# Shaping a nanobody against an ArsR family regulator

The target is an actinomycete transcriptional regulator of the ArsR family. The site is largely helical, combining leucines, alanines and a tryptophan with several polar residues.

Target sequence: MIAELEVLSALSDPTRWELLNEIADRGGSTATVLAVGRPVSRQAVVKHLGVLERAGLVTGRRAGREMRYVVRAERLDQTARWMAEAASRWDARLATIKELAENPDA

The binder is a nanobody whose binding loops are CDR1, CDR2 and CDR3. Numbering runs sequentially along each chain and follows no antibody scheme.

Starting sequence: EVQLVESGGGLVKPGGSLRLSCAASGFTISILLMAWFRQAPGKEREFVSAIALFGYTRYADSVKGRFTISRDNAKNSLYLQMNSLRAEDTAVYYCAASRSLLFFTKEESYSVWGQGTLVTVSS

The two are predicted to dock like this:
Amino acid sequence: MIAELEVLSALSDPTRWELLNEIADRGGSTATVLAVGRPVSRQAVVKHLGVLERAGLVTGRRAGREMRYVVRAERLDQTARWMAEAASRWDARLATIKELAENPDA
Amino acid sequence: EVQLVESGGGLVKPGGSLRLSCAASGFTISILLMAWFRQAPGKEREFVSAIALFGYTRYADSVKGRFTISRDNAKNSLYLQMNSLRAEDTAVYYCAASRSLLFFTKEESYSVWGQGTLVTVSS
């Protein structure tokens, strides 16, 4: 439960969402490459990568003078399943509320 | 059973607009990765647009600025507003859904597909 919330918190920032998707598309990347063409500095990208790494969404490995980051799919998959389960429970609750609202005498 | 049903395709002149709809049944789309793909005659199916958790969107370069993806959670429906249509937009458009939080440009990341709706852009 805590791990899934950490993932959602990390992904609630649109820059981190875009960075994670780009890392996945490239099969790995560095802060220097990721900063190209973005309205944020390389230093800001490094800070975002730290948040993603602490949430377990990327892993950094040294590649010469820079860190290369790759996506870790395990926490993403766990979070997606957790959310799908939560959504199913909400659907059941909303259906019950709708029936009570439409049939007040029942 | 889970199902996606597209509608809104048709014949339109260049420069025109269309709005595609995709109704989902048997599952809730509010938190899923949802996408539109298209397949022109003789070509491979290609990514058009996606909408993810938190409302994040992505567009293929060829449609960016002309197409807008949206989702109505109350109606459990996905939409694609297509403006400034061109002949090269002619294709069968497919709605797709995935539990994946990433990889929204690869069709293998999507497990539920609609049957498609034809859009023809011709004078």

None of these binders has been made or assayed, so every structure and outcome is a prediction. Each step makes replacements in the current lead, the best binder so far.

## CDR2 and CDR3

Step 1 changes leucine 53 to isoleucine and phenylalanine 104 to serine, and predicted affinity rises. The starting binder has no reliable placement on the target, whereas this one settles with Ile53 against target Met83. Binder Ser104 makes no lasting contact. Either replacement could be responsible, and both carry forward.

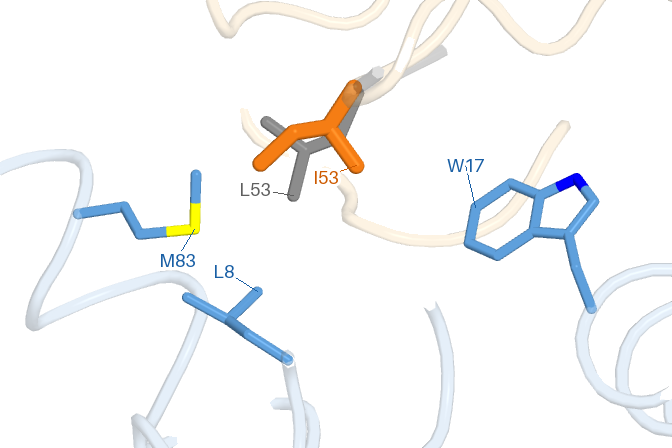
Leucine 53 to isoleucine near target Leu8, Trp17 and Met83, with the old side chain gray, the new orange and target residues blue. These views use one predicted model apiece and draw its polar contacts as dashes; the discussion ignores those that don't recur across predictions.

Step 2 takes isoleucine 53 to phenylalanine and phenylalanine 103 to histidine. The variant is far inferior by the score. In the current lead, Ile53 meets target Met83 and Phe103 lies against target Trp17 and Asn21. No dependable binding mode remains, and the two effects cannot be separated.

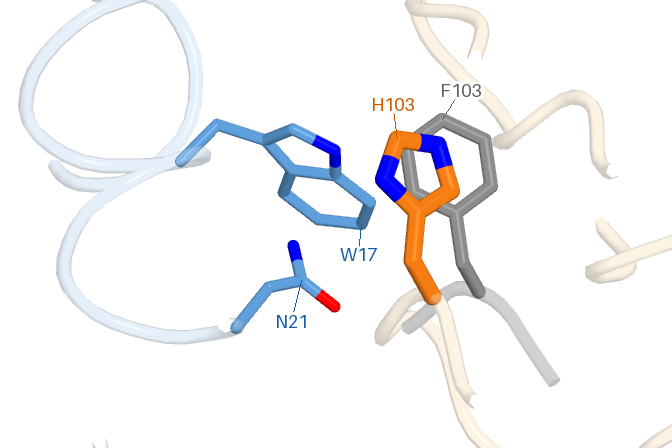
Phenylalanine 103 to histidine beside target Trp17 and Asn21.

With phenylalanine 54 to tyrosine and arginine 58 to lysine in step 3, predicted affinity falls steeply. Binder Phe54 normally touches target Leu8, Leu11 and Ser12, while Arg58 forms a salt bridge with target Asp25. Although ring and charge are preserved, the variant cannot be placed with confidence.

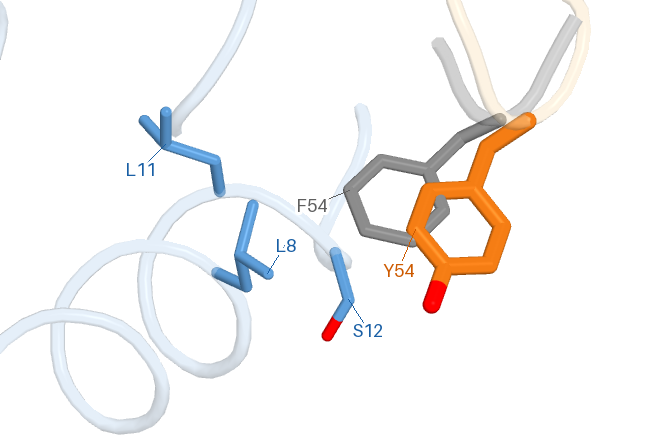
Phenylalanine 54 to tyrosine, overlaid on the earlier pose, near target Leu8, Leu11 and Ser12.

Step 4, phenylalanine 103 to tyrosine with glutamate 108 to serine, is superior by the score. Binder Tyr103 keeps the old ring's contacts and the backbone hydrogen bond to target Asn21, and adds a hydrogen bond to target Trp17. Binder Leu102 also reaches Asn21. Position 108 has no stable contact before or after, which suggests, without proving, that the tyrosine matters more. Both replacements join the current lead.

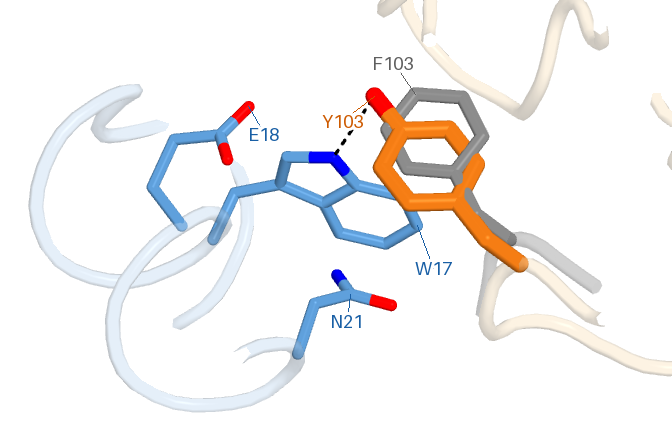
Phenylalanine 103 to tyrosine near target Trp17, Glu18 and Asn21.

## CDR2 and the target backbone

In step 5, tyrosine 56 to isoleucine, predicted affinity falls sharply. Binder Tyr56 hydrogen-bonds to the backbone of target Leu11 and Ser12 and rests against target Pro14 and Trp17. Isoleucine offers neither hydroxyl nor ring, and the binder's position becomes uncertain.

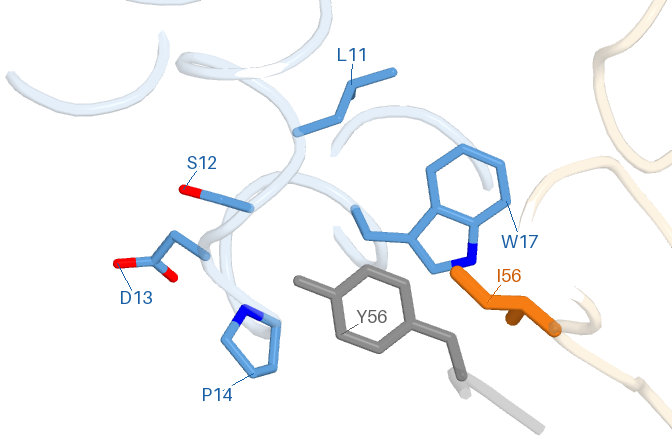
Tyrosine 56 to isoleucine beside target Leu11 through Pro14 and Trp17.

Step 6 tries tyrosine 56 to leucine, which is also far inferior by the score. Again no convincing complex forms. Aliphatic bulk, however it branches, seems unable to replace the tyrosine's packing and hydrogen bonds.

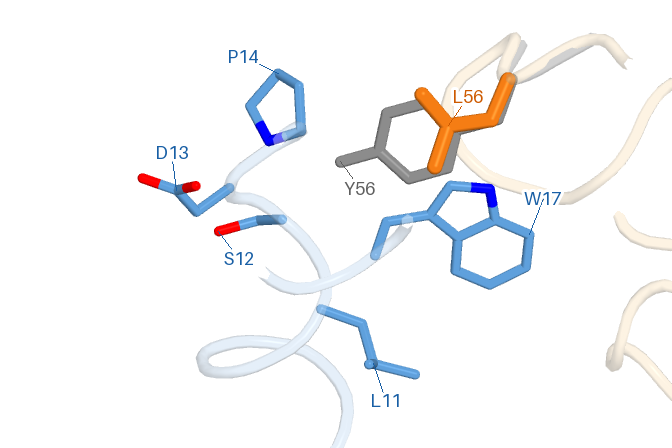
Tyrosine 56 to leucine, overlaid on the earlier pose, beside target Leu11 through Pro14 and Trp17.

Step 7 pairs tyrosine 56 to phenylalanine with arginine 58 to tyrosine. Predicted affinity falls a long way. The pair removes both the hydroxyl that meets the target backbone and the charge facing target Asp25. Either loss might explain why the binder no longer docks reliably.

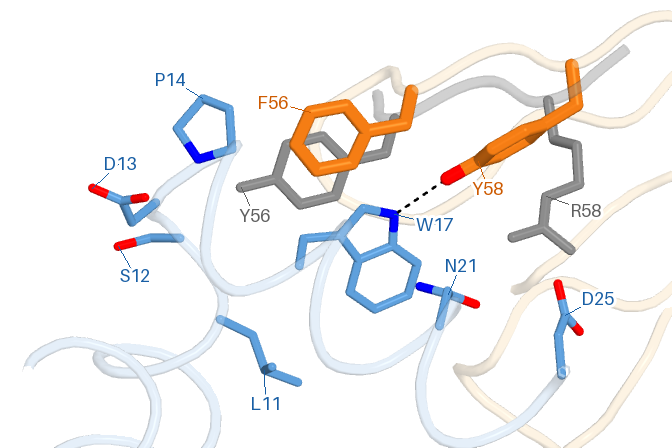
Tyrosine 56 to phenylalanine and arginine 58 to tyrosine near target Leu11, Ser12, Trp17 and Asp25.

## CDR3 against the helices

Step 8 changes leucine 101 to phenylalanine, and the result is much inferior by the score. Binder Leu101 sits against target Leu76, Thr79 and Ala80. The ring keeps these and adds target Leu11, Trp17 and Met83, while binder Leu102 loses target Asn21. More contact need not mean a better fit: the ring may crowd the site and shift the loop.

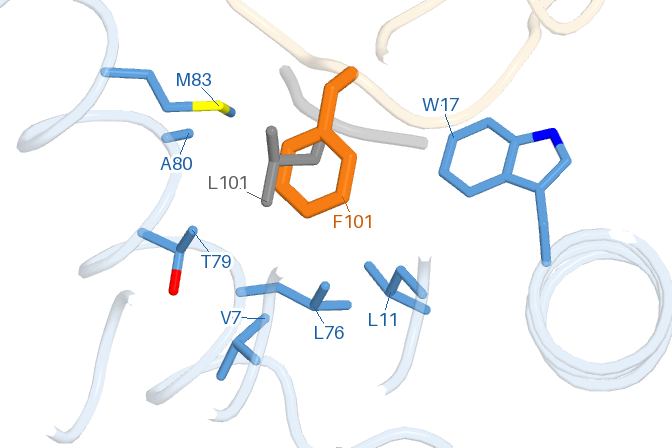
Leucine 101 to phenylalanine among target Leu11, Trp17, Leu76, Thr79, Ala80 and Met83.

Step 9 changes tyrosine 103 to glycine, and predicted affinity rises greatly. The side-chain contacts vanish, but the backbone hydrogen bond to target Asn21 survives. Binder Arg58 now lies against target Trp17 and Asn21, and Leu101 reaches target Leu11, although binder Ile53 and Leu102 leave Trp17. Glycine plausibly gives its neighbors room or lets the loop bend more comfortably. This variant becomes the current lead.

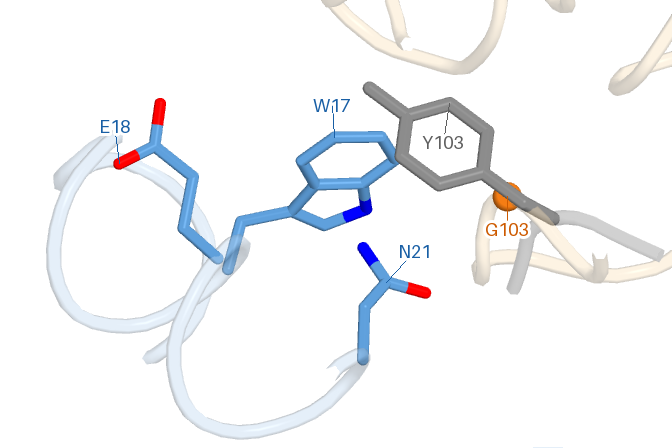
Tyrosine 103 to glycine near target Trp17, Glu18 and Asn21.

Leucine 101 to phenylalanine returns in step 10, alongside threonine 105 to serine, and predicted affinity falls heavily. In the current lead, Leu101 nestles among target Leu11, Leu76 and Thr79, its backbone hydrogen-bonded to target Trp17. Binder Thr105 only grazes target Asp25. The variant has no settled placement, and step 8 makes the ring the likelier cause.

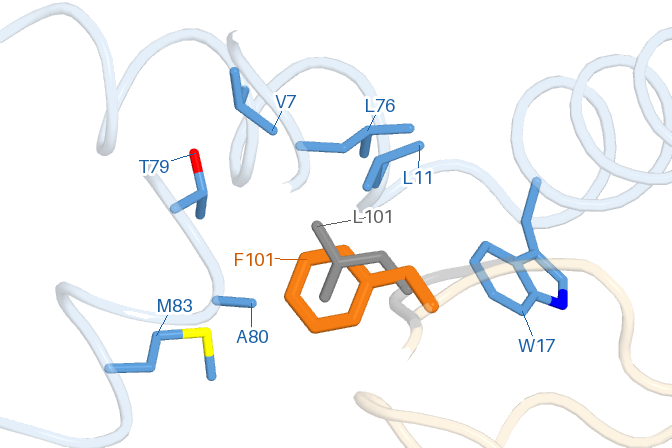
Leucine 101 to phenylalanine near target Leu11, Trp17, Leu76 and Thr79.

Step 11 combines phenylalanine 27 to tyrosine with leucine 101 to tyrosine and is far inferior by the score. Binder Phe27, in CDR1, ordinarily touches target Ser88, but the new complex is too uncertain to read. An aromatic may again fit poorly at 101, though position 27 could contribute.

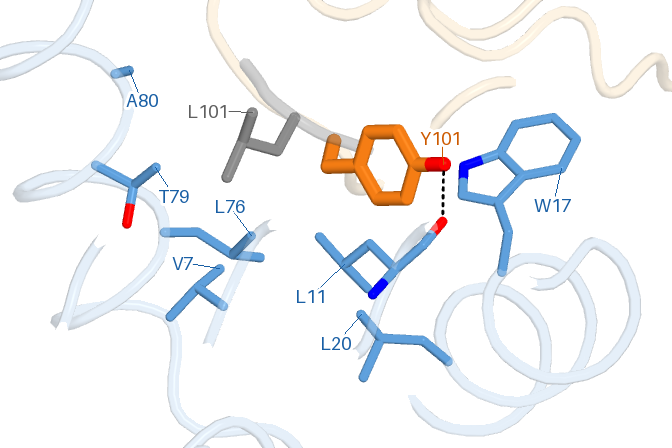
Leucine 101 to tyrosine near target Leu11, Trp17, Leu20 and Leu76.

## Around target Trp17 and Asn21

Step 12 takes tyrosine 56 to valine and leucine 102 to valine, and predicted affinity falls markedly. Binder Val56 still touches target Pro14 and Trp17 but loses the hydrogen bonds to the backbone. Val102 keeps target Leu20 and Asn21 but no longer reaches Leu76. New contacts from binder Leu33 and Ser104 to target Trp17, and from Ser104 to target Asn21, apparently cannot compensate.

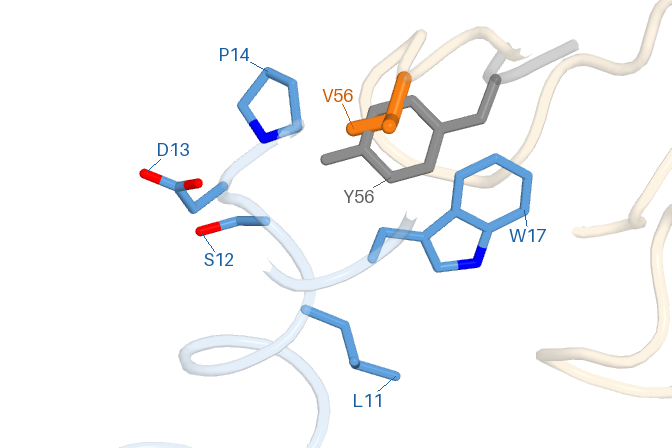
Tyrosine 56 to valine beside target Leu11 through Pro14 and Trp17.

Arginine 58 to threonine and leucine 101 to isoleucine make step 13 far inferior by the score. No trustworthy arrangement emerges. Threonine cannot form the salt bridge to target Asp25, and isoleucine, branching nearer the backbone, may fit less well between target Leu11 and Leu76.

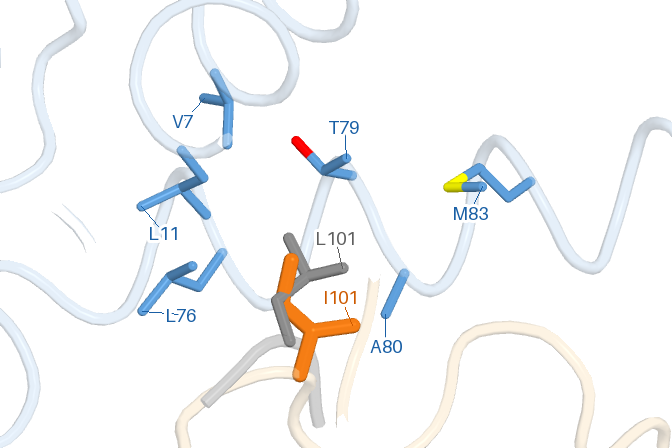
Leucine 101 to isoleucine near target Leu11, Leu76 and Thr79.

In step 14, leucine 102 to phenylalanine, predicted affinity falls steeply. The leucine touches target Leu20, Asn21 and Leu76, whereas the ring meets only target Ala24. It appears too large for the leucine's niche.

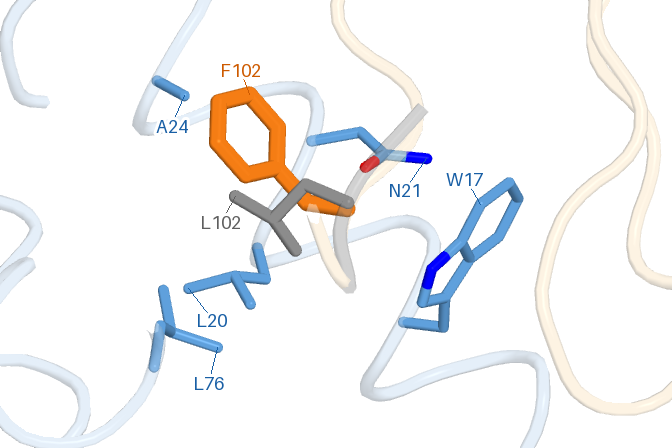
Leucine 102 to phenylalanine near target Leu20, Asn21, Ala24 and Leu76.

## Contacts across the three loops

Step 15 introduces phenylalanine 54 to proline and arginine 99 to asparagine. By the score, it is greatly inferior. In the current lead, Phe54 covers target Leu11 and Ser12, and Arg99 leans on target Ala84. The variant finds no clear binding mode, perhaps because both side chains shorten or because proline constrains CDR2.

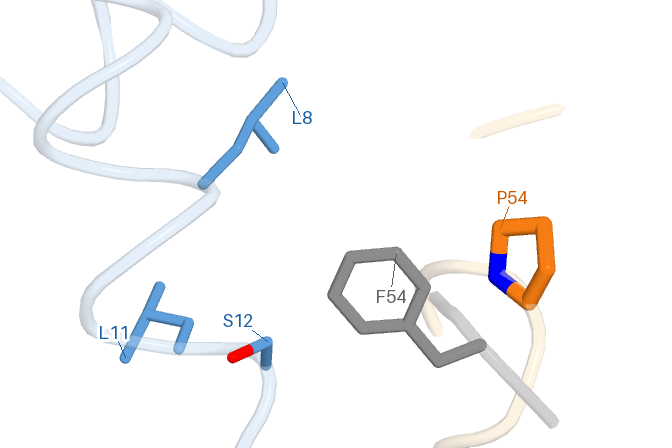
Phenylalanine 54 to proline near target Leu8, Leu11 and Ser12.

Step 16 changes phenylalanine 27 to proline alone, and predicted affinity falls sharply. The ring that meets target Ser88 is gone, and docking becomes unreliable. That contact hardly explains so large a loss, so proline may also distort CDR1.

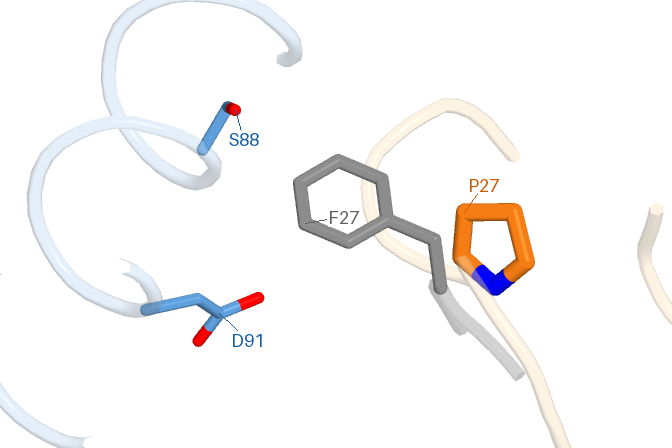
Phenylalanine 27 to proline near target Ser88 and Asp91.

Step 17, arginine 99 to serine with glycine 103 to tyrosine, is inferior by the score. Binder Ser99 merely brushes target Ala80 and Ala84. Tyr103 regains its contacts with target Trp17 and Asn21, but binder Arg58 loses both, and Leu101 loses its hydrogen bond. Binder Thr28, Leu32 and Ile53 pick up target Trp90, Ala87 and Leu8, respectively. The pattern suggests that Tyr103 competes with Arg58 for space, though Ser99 may share the blame.

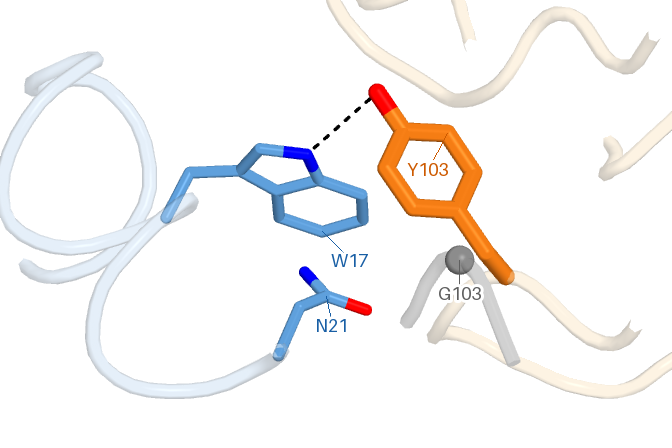
Glycine 103 to tyrosine beside target Trp17 and Asn21.

With glycine 103 to asparagine in step 18, predicted affinity falls greatly. The backbone hydrogen bond to target Asn21 persists and binder Leu102 gains target Ala24, but binder Leu101 loses target Leu11 and its hydrogen bond to target Trp17. Even a modest side chain here seems to unseat the neighboring loop residues.

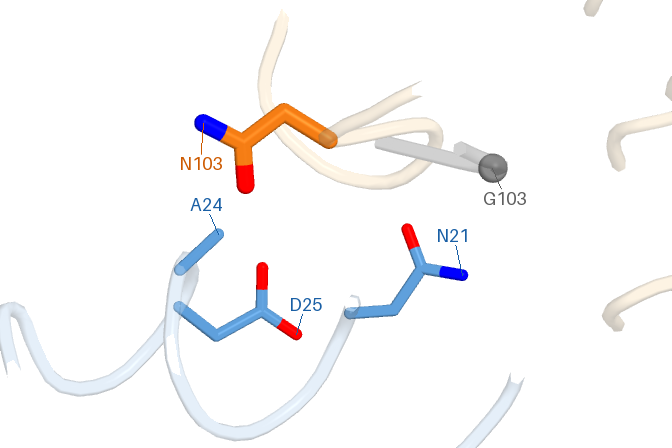
Glycine 103 to asparagine, with the old binder overlaid on the new pose, near target Asn21, Ala24 and Asp25.

## The whole interface

The best design overall comes from step 9 and carries Ile53, Gly103, Ser104 and Ser108. It is far superior to the start by the score, and its interface is predicted with confidence.

Final sequence: EVQLVESGGGLVKPGGSLRLSCAASGFTISILLMAWFRQAPGKEREFVSAIAIFGYTRYADSVKGRFTISRDNAKNSLYLQMNSLRAEDTAVYYCAASRSLLGSTKESSYSVWGQGTLVTVSS

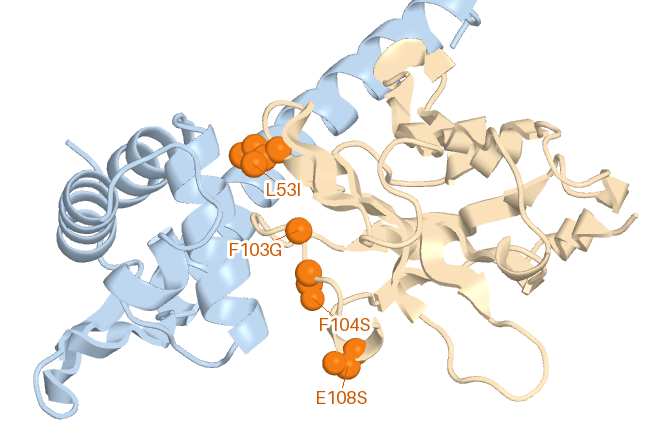
The final complex, with the target pale blue, the binder pale orange and side chains that differ from the start as orange spheres.

In CDR3, the predictions favor leucines at 101 and 102, fitted against the hydrophobic surface of target Leu11, Leu20 and Leu76. They favor glycine at 103, where the backbone alone bonds to target Asn21.

In CDR2, they favor Tyr56, with a ring for target Pro14 and Trp17 and a hydroxyl for the nearby backbone, and Arg58, long and positively charged, for target Asp25. Binder Ile53, Phe54 and Arg99 add packing, although no step isolates their value. In CDR1, Phe27, Ile29, Ser30 and Leu32 line the target helix from Ala80 to Asp91.

The predictions disfavor aromatic rings at binder positions 101 and 102, aliphatic residues at 56, proline at 27, and tyrosine or asparagine in place of Gly103. Throughout, they reward a close fit with intact hydrogen bonds more than extra bulk.